# Minibinder replacements against a Paenibacillus pentapeptide repeat protein

The target is a pentapeptide repeat family protein from Paenibacillus, possibly a single domain of it.

Target sequence: MVGSDFAGASMDGITIVGGDWSYTNLRHVNLSKQELKGIRLMETDLSESNLQKANLREADLSGVRLTRATLKGADLRGAKMDRVDYKSFDLTGVRIDLEQAVNVARAYGAKVD

Starting binder sequence: SSNLHFVIPFGSALNPKKLKEFAEDIVRRLRDAGEYDKADRVEALYKKYRKDKNRFIGELIRLLQQ

The two are predicted to dock like this:
């Protein structure tokens, strides 16, 4: 049941079937609580979208725009985040893995050896 | 107020015929639920973006979430 449909949840009546959504304009969309594990979103514009509590584990988010997106409670562990601007969105309450944590530190100017 | 639930396929799975059928199904289901304004707006959206499926799908999601 968890895959493409989580009936009764705050999915706003929409279930996204995973796969390849790369190069898509998804500005302002509400994807909160969506189960998006492994989704391909390369180069997609998610600016000002709602991704709260979304499962984005192992997604390919390379090159996505996340400017002012809301991600509190989202799970990014294992996601590819190449070329993502970690400083463009609030990381409060976002679950990240250790490699991502290193890259956040580097985005803020830290040297990590 | 609608209890409608829409499953949105990823864009690469939609050829032009399947995109049309998908849009028509959305319109039919909205009308069956009494959402006539939304149905008319989806129909217009399809006519406007039928050759740009990624734009259509993004706009459709925004429309359905209003």
């Amino acid at each position: 049941m968890v895959g493409s449909d989580f009936a009764g949840a705050s999915m706003d009546g929409i279930t996204i079937v995973g796969g390849d959504w790369s190069y898509t304009n998804l500005r302002h969309v509400n994807l909160s609580k969506q189960e998006l594990k492994g989704i391909r979103l390369m180069e997609t514009d998610l600016s000002e979208s709602n991704l709260q509590k979304a499962n984005l584990r192992e997604a390919d988010l390379s090159g996505v725009r996340l400017t002012r997106a809301t991600l509190k409670g989202a799970d990014l562990r294992g996601a590819k985040m190449d070329r993502v601007d970690y400083k463009s969105f609030d990381l409060t309450g976002v679950r990240i893995d250790l490699e991502q944590a290193v890259n956040v530190a580097r985005a803020y100017g830290a040297k990590v050896d | 107020s609608s209890n409608l639930h829409f499953v949105i396929p990823f864009g690469s799975a939609l050829n032009p015929k399947k995109l049309k059928e998908f849009a028509e199904d959305i319109v039919r289901r909205l009308r069956d639920a009494g959402e006539y304004d939304k149905a008319d707006r989806v129909e217009a959206l399809y006519k406007k973006y039928r050759k740009d499926k990624n734009r259509f799908i993004g706009e459709l999601i925004r429309l359905l979430q209003q």

All structures here are computed, and every outcome comes from assessing a predicted interface rather than from measurement.

## Round 1: F6→Y, F10→M, I61→Y

In the variant with F6→Y, F10→M and I61→Y, predicted recognition of the target is poorer than in the starting design. The replacements add a hydroxyl in the binder's strand, remove an aromatic ring from the following loop and enlarge a side chain in helix 3. Neither design docks convincingly, so contacts cannot explain the difference. The starting design remains the running best.

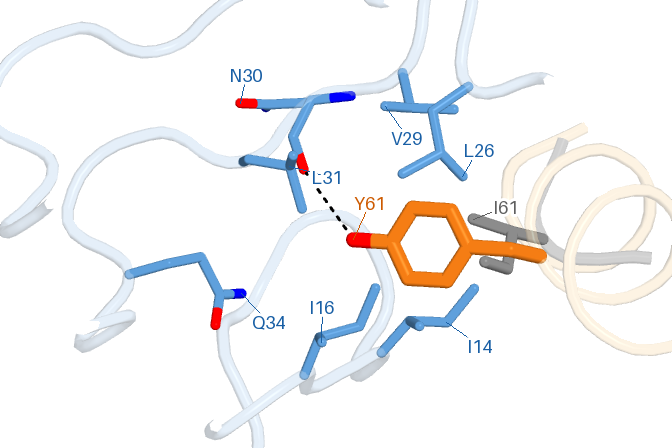
Binder replacement I61→Y near target I14, I16 and V29, with the old side chain gray, the new one orange and target residues blue. In every panel, a dashed line is a polar contact in that particular model; the discussion ignores those that don't recur across predictions.

## Round 2: L4→F, F6→A, R62→T

The computed outcome of L4→F, F6→A and R62→T is a loss of binding. The binder gains a ring in its N-terminal loop, loses one from its strand and gives up a positive charge in helix 3. Its placement on the target stays uncertain, leaving the cause unknown, and the replacements are dropped.

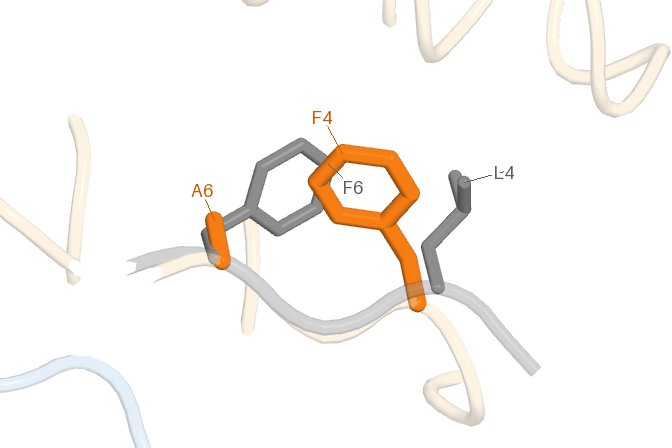
Binder replacements F6→A and L4→F, with the old binder laid onto the new pose and no target residue close enough to draw.

## Round 3: F6→M, N54→V

According to the structural model, F6→M with N54→V decreases binding. A flexible methionine replaces the ring in the binder's strand, and a polar helix 3 residue becomes hydrophobic. There is still no reliable binding mode to interpret, and neither replacement is kept.

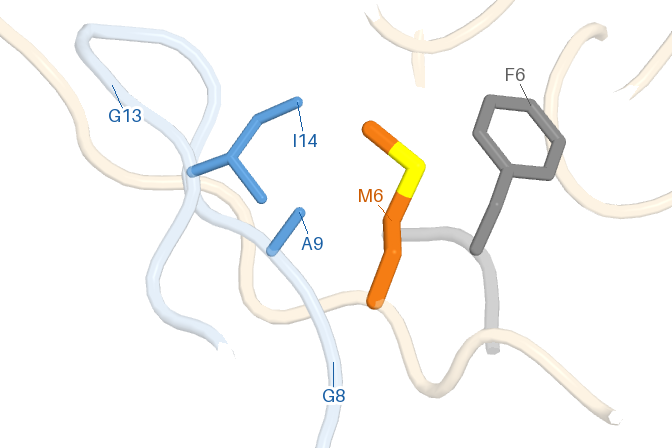
Binder replacement F6→M near target G8, A9, G13 and I14.

## Round 4: F6→S, I8→A, S12→A

With F6→S, I8→A and S12→A, the binder is expected to bind the target less readily. Its strand loses hydrophobic bulk and the next loop loses a hydroxyl. Serine and alanine generally favor strands less than the residues they replace, but without a trustworthy complex that explanation is speculative. The starting design stays.

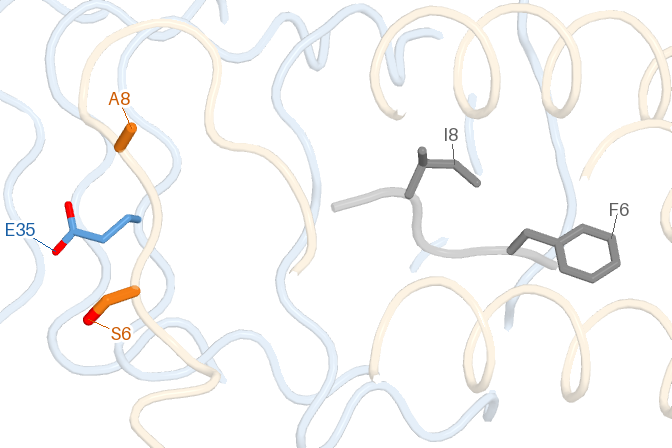
Binder replacements I8→A and F6→S with target E35, the old binder laid onto the new pose.

## Round 5: V7→R, F10→P, G58→A

The variant with V7→R, F10→P and G58→A looks, in prediction, like a far better binder than the running best. A well-defined complex now appears. Binder R7, in the strand, lies against target V17, probably using the hydrocarbon part of its side chain. Binder P10, in the following loop, rests on target D20 and W21, while A58 in helix 3 grazes target T24, N25 and L26.

Proline restricts a loop's shape and stacks well with aromatic rings such as tryptophan's, and alanine supports a helix better than glycine. Either effect could help, though no single replacement can be credited. All three are carried forward in the new running best.

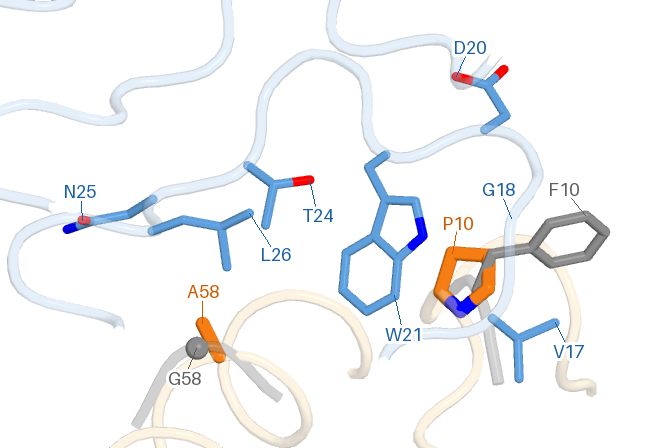
Binder replacements F10→P and G58→A with target V17, D20, W21 and T24 to L26.

## Round 6: K18→E, A39→G

In the variant with K18→E and A39→G, predicted recognition of the target is essentially intact. The charge reversal is in binder helix 1 and the lost methyl group in helix 2. Neither position touches the target consistently before or after, which fits the lack of effect. The running best is unchanged.

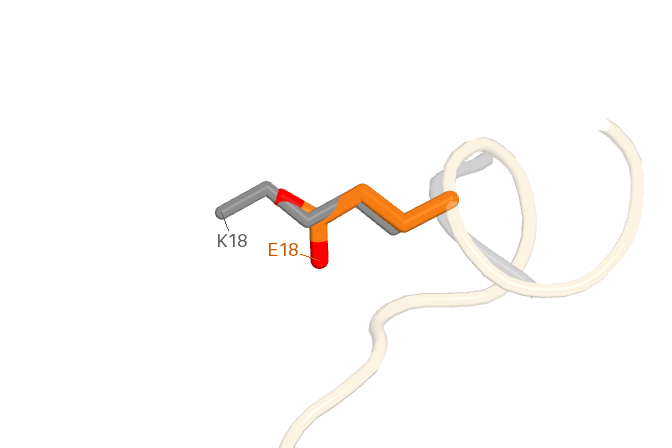
Binder replacement K18→E, with no target residue close enough to draw.

## Round 7: H5→T, R62→W

The modelled outcome of H5→T and R62→W is a large loss of binding. Binder H5, in the strand, sits against target G13 and I14 and hydrogen-bonds to T15, whereas the shorter threonine only brushes G13. Binder R62, in helix 3, hydrogen-bonds to the target backbone at N25 and R27, and tryptophan makes no lasting contact.

Arginine's long reach and multiple donor groups suit exposed backbone carbonyls in a loop. Losing polar anchors from both strand and helix plausibly explains the drop, though their shares are unknown. Both replacements are discarded.

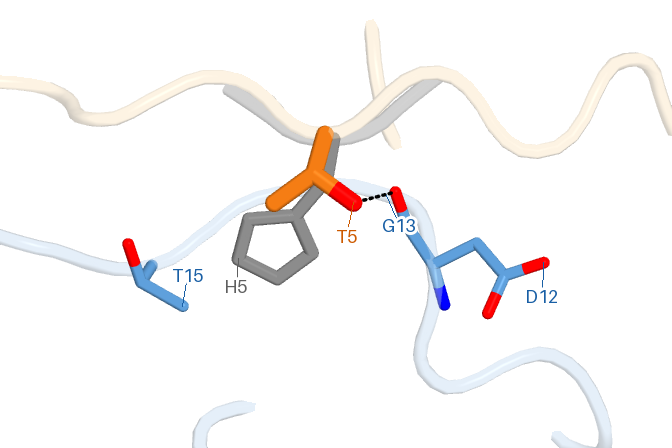
Binder replacement H5→T near target D12, G13 and T15, with the old binder laid onto the new pose.

## Round 8: A39→G, V42→A

According to the structural model, A39→G with V42→A increases binding. Both shrink side chains in binder helix 2, and neither position has a persistent target contact in either design, so the contacts do not explain the gain. A subtle adjustment of the binder's own fold is possible. A39→G also appears in the neutral round 6, but V42→A is never tested alone, so the credit stays with the pair. This variant becomes the running best.

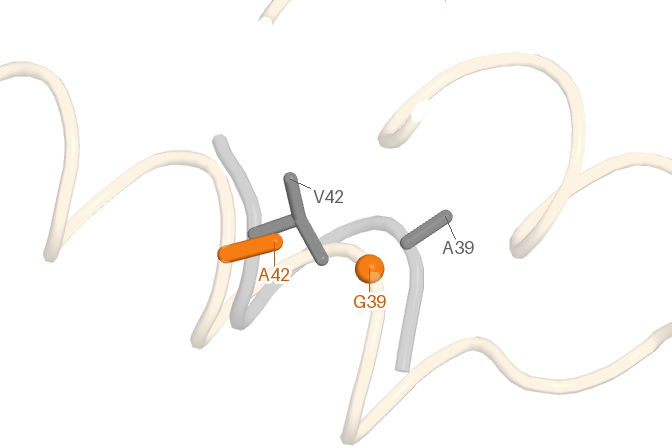
Binder replacements A39→G and V42→A, with no target residue close enough to draw.

## Round 9: P9→L, P10→W

With P9→L and P10→W, the binder is predicted to bind far less readily. In the running best, binder P9 lightly touches target V17 and W21, and P10 nestles against target G19, D20 and W21. The variant no longer docks reliably. Replacing both prolines frees the loop's backbone while adding bulk, which may spoil a compact fit. The prolines stay.

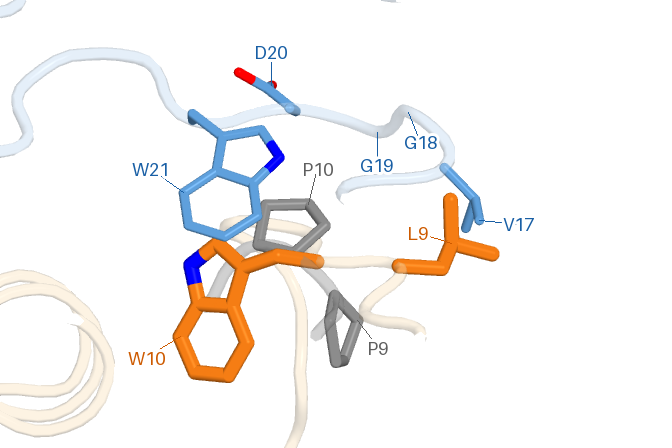
Binder replacements P10→W and P9→L beside target V17 to W21.

## Round 10: S1→K, F6→Y, P9→T

The variant with S1→K, F6→Y and P9→T looks like a much worse binder than the running best in the model. Binder position 1 stays free of the target, Y6 keeps the backbone hydrogen bonds to target G13 and T15, and T9 skims target V17 and W21 as proline does. Binder P10 loses contact with target G19, perhaps because the loop is looser. These small differences do not account for so large a drop, and the variant is set aside.

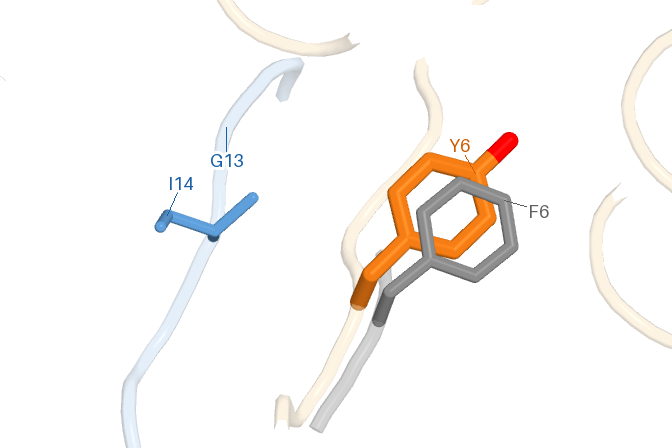
Binder replacement F6→Y beside target G13 and I14.

## Round 11: R7→H, I61→Y, Q65→M

In the variant with R7→H, I61→Y and Q65→M, computed recognition is much poorer. In the running best, binder R7 lies on target V17, and I61 in helix 3 fits against the hydrophobic target residues I14, W21 and V29. Binder Q65, a turn further on, touches target N30 and hydrogen-bonds to its backbone.

The variant has no dependable placement. Histidine has less reach than arginine, tyrosine may crowd the hydrophobic patch, and methionine lacks glutamine's amide. Any of these could contribute, and none is kept.

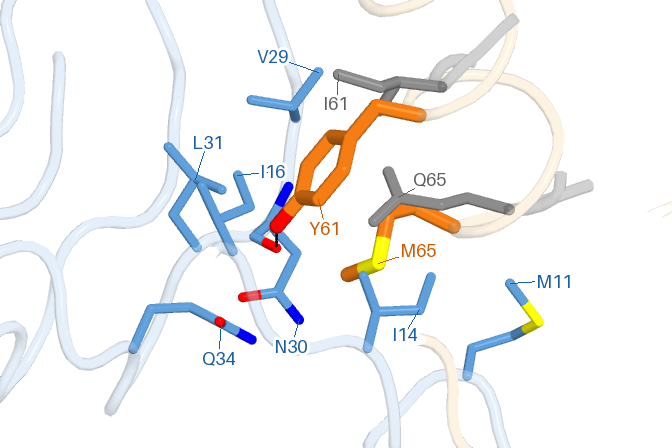
Binder replacements I61→Y and Q65→M with target M11, I14, I16, V29 and N30.

## Round 12: H5→Y, L64→A

The predicted outcome of H5→Y and L64→A is a large loss of binding. Binder H5 covers target G13 to T15 and hydrogen-bonds to T15, while binder L64 meets target I14 from helix 3. With the replacements, the docking becomes uncertain. Tyrosine places its polar group further out than histidine, and alanine offers little hydrophobic surface, so packing around target I14 may suffer from both sides. The running best stands.

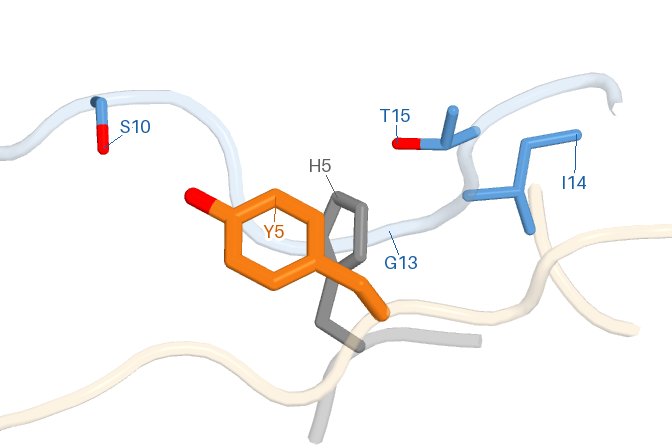
Binder replacement H5→Y near target S10 and G13 to T15, with the variant laid onto the earlier design's pose.

## Round 13: P9→G, R62→Q

According to the structural model, P9→G with R62→Q sharply decreases binding. Binder G9 keeps a faint contact with target V17 and W21. Binder Q62 still hydrogen-bonds to the backbone of target R27, but loses arginine's bonds to target N25, including the one to its backbone. The binder shifts, and its S12 no longer bonds to the backbone of target D20.

Glycine probably loosens the loop, while the shorter, neutral glutamine seems unable to bridge N25 and R27. Neither replacement is retained.

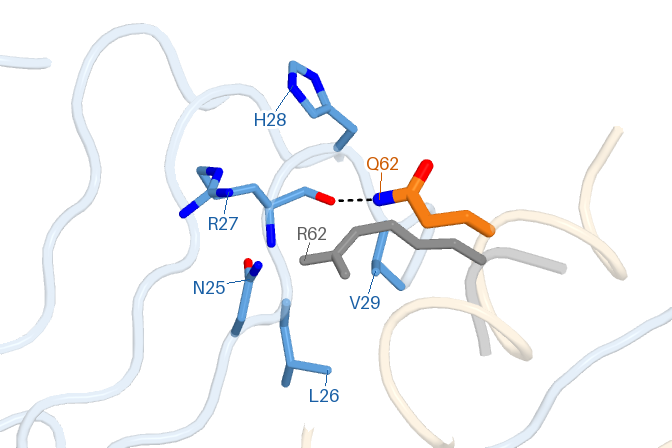
Binder replacement R62→Q beside target N25 to V29.

## Round 14: N3→D, F6→L, I8→M

With N3→D, F6→L and I8→M, the binder is expected to bind much less readily. Binder N3 just touches target D12, a contact that D3 loses, possibly through charge repulsion. In the binder's strand, L6 adds contact with target M11, and M8 reaches target I16 as well as I14. Both keep their backbone hydrogen bonds.

However, the binder moves, so that its H5 leaves target I14 and its R62 loses a hydrogen bond to target N25. The extra hydrophobic packing may come at the expense of existing anchors. The variant is dropped.

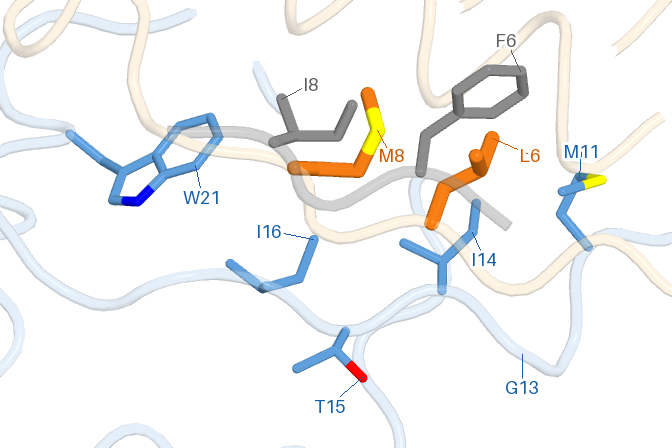
Binder replacements I8→M and F6→L with target M11, G13 to I16 and W21.

## Round 15: H5→T, F6→N, Q65→N

The variant with H5→T, F6→N and Q65→N is predicted to be a far worse binder than the running best. No clear binding mode survives to replace the contacts of binder H5 and F6 around target G13 to T15, or of binder Q65 with target N30. Threonine at position 5 makes little contact in round 7, asparagine is a poor strand former, and the shorter amide at position 65 may fall short of the target backbone. These possibilities cannot be separated, and the running best stays.

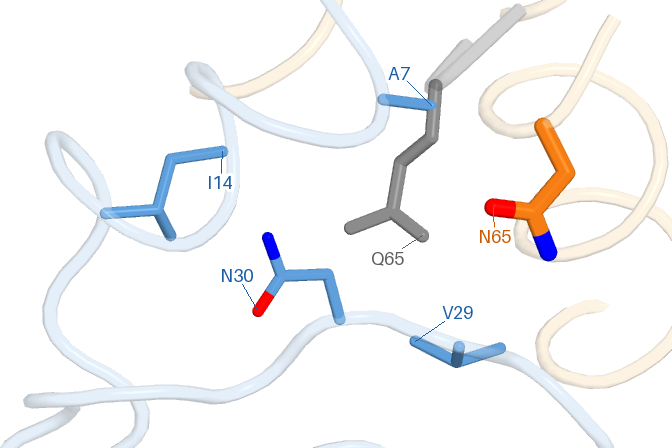
Binder replacement Q65→N near target A7, I14, V29 and N30.

## Round 16: S1→I, F6→V

In the variant with S1→I and F6→V, modelled recognition is far poorer. Binder position 1 still has no stable contact, and V6 preserves the backbone pairing with target G13 and T15. Further away, binder P10 trades target D20 for V17, and binder R62 loses a hydrogen bond to target N25.

Valine suits strands, so the phenylalanine ring may matter for something else, such as holding the binder's strand against its own core. That is an inference, since position 1 also changes. Neither replacement is kept.

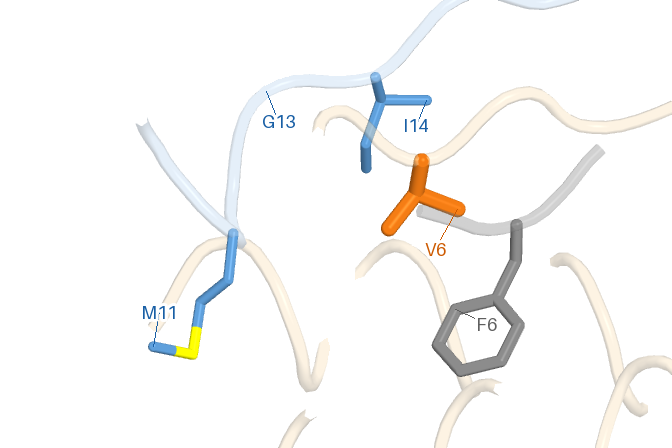
Binder replacement F6→V near target M11, G13 and I14.

## Round 17: S1→A, A58→V

The computed outcome of S1→A and A58→V is no real change in binding. Binder position 1 remains unengaged. In helix 3, V58 settles against target L26, where alanine only grazes target T24 to L26. Binder I61 gains contact with target I16, while binder P10 loses target G19. The site appears to have room for a small branched side chain, with gains and losses perhaps cancelling. The running best is retained.

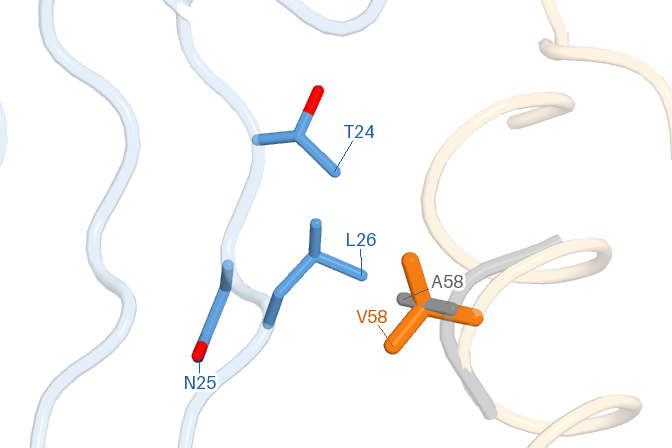
Binder replacement A58→V beside target T24, N25 and L26.

## Round 18: F6→M, P10→V, Q65→E

According to the structural model, F6→M with P10→V and Q65→E greatly decreases binding. The variant cannot be placed with confidence. It alters the binder's strand where it pairs with target G13 and T15, and removes the proline lying on target G19 to W21. Glutamate at binder position 65 also lacks the amide donor that probably serves the backbone of target N30. The individual effects are unresolved, and the replacements are discarded.

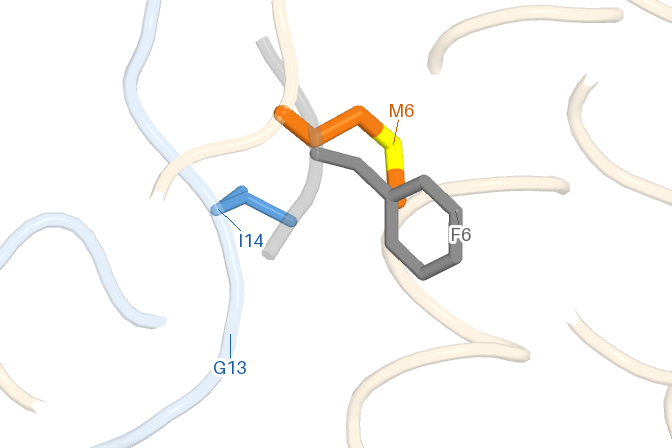
Binder replacement F6→M beside target G13 and I14, with the variant laid onto the earlier design's pose.

## The best design and what the target favors

The best design overall comes from round 8 and carries V7→R, F10→P, A39→G, V42→A and G58→A. It has a confidently modelled interface and is predicted to bind far better than the starting design.

Final binder sequence: SSNLHFRIPPGSALNPKKLKEFAEDIVRRLRDAGEYDKGDRAEALYKKYRKDKNRFIAELIRLLQQ

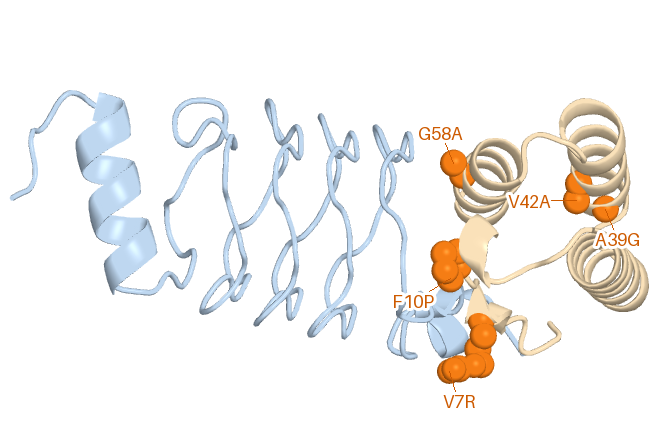
The whole final complex, with the target pale blue, the binder pale orange and side chains that differ from the start shown as orange spheres.

The predictions favor a binder strand that pairs with the target backbone, through binder F6 at target G13 and T15 and binder I8 at target T15 and V17. Along it, they favor histidine at position 5 to hydrogen-bond with target T15, a long side chain at 7 over target V17, and isoleucine at 8 against target I14. In the following loop, they favor prolines at 9 and 10 beside target W21, and serine at 12 to reach the backbone of target D20.

In binder helix 3, the favored pattern is aliphatic I57, I61 and L64 over the patch formed by target I14, W21 and V29, with alanine or valine at 58 near target L26. Long hydrogen-bond donors complete the interface, with binder R62 reaching target N25 and R27 and binder Q65 reaching target N30.

The predictions argue against loosening the proline loop, putting large rings at binder positions 10 or 61, or replacing the polar anchors H5, R62 and Q65. Every variant that replaces binder F6 also fares worse, even when its backbone bonds survive. Because the replacements always come in groups, these preferences are firmer as a pattern than at any single position.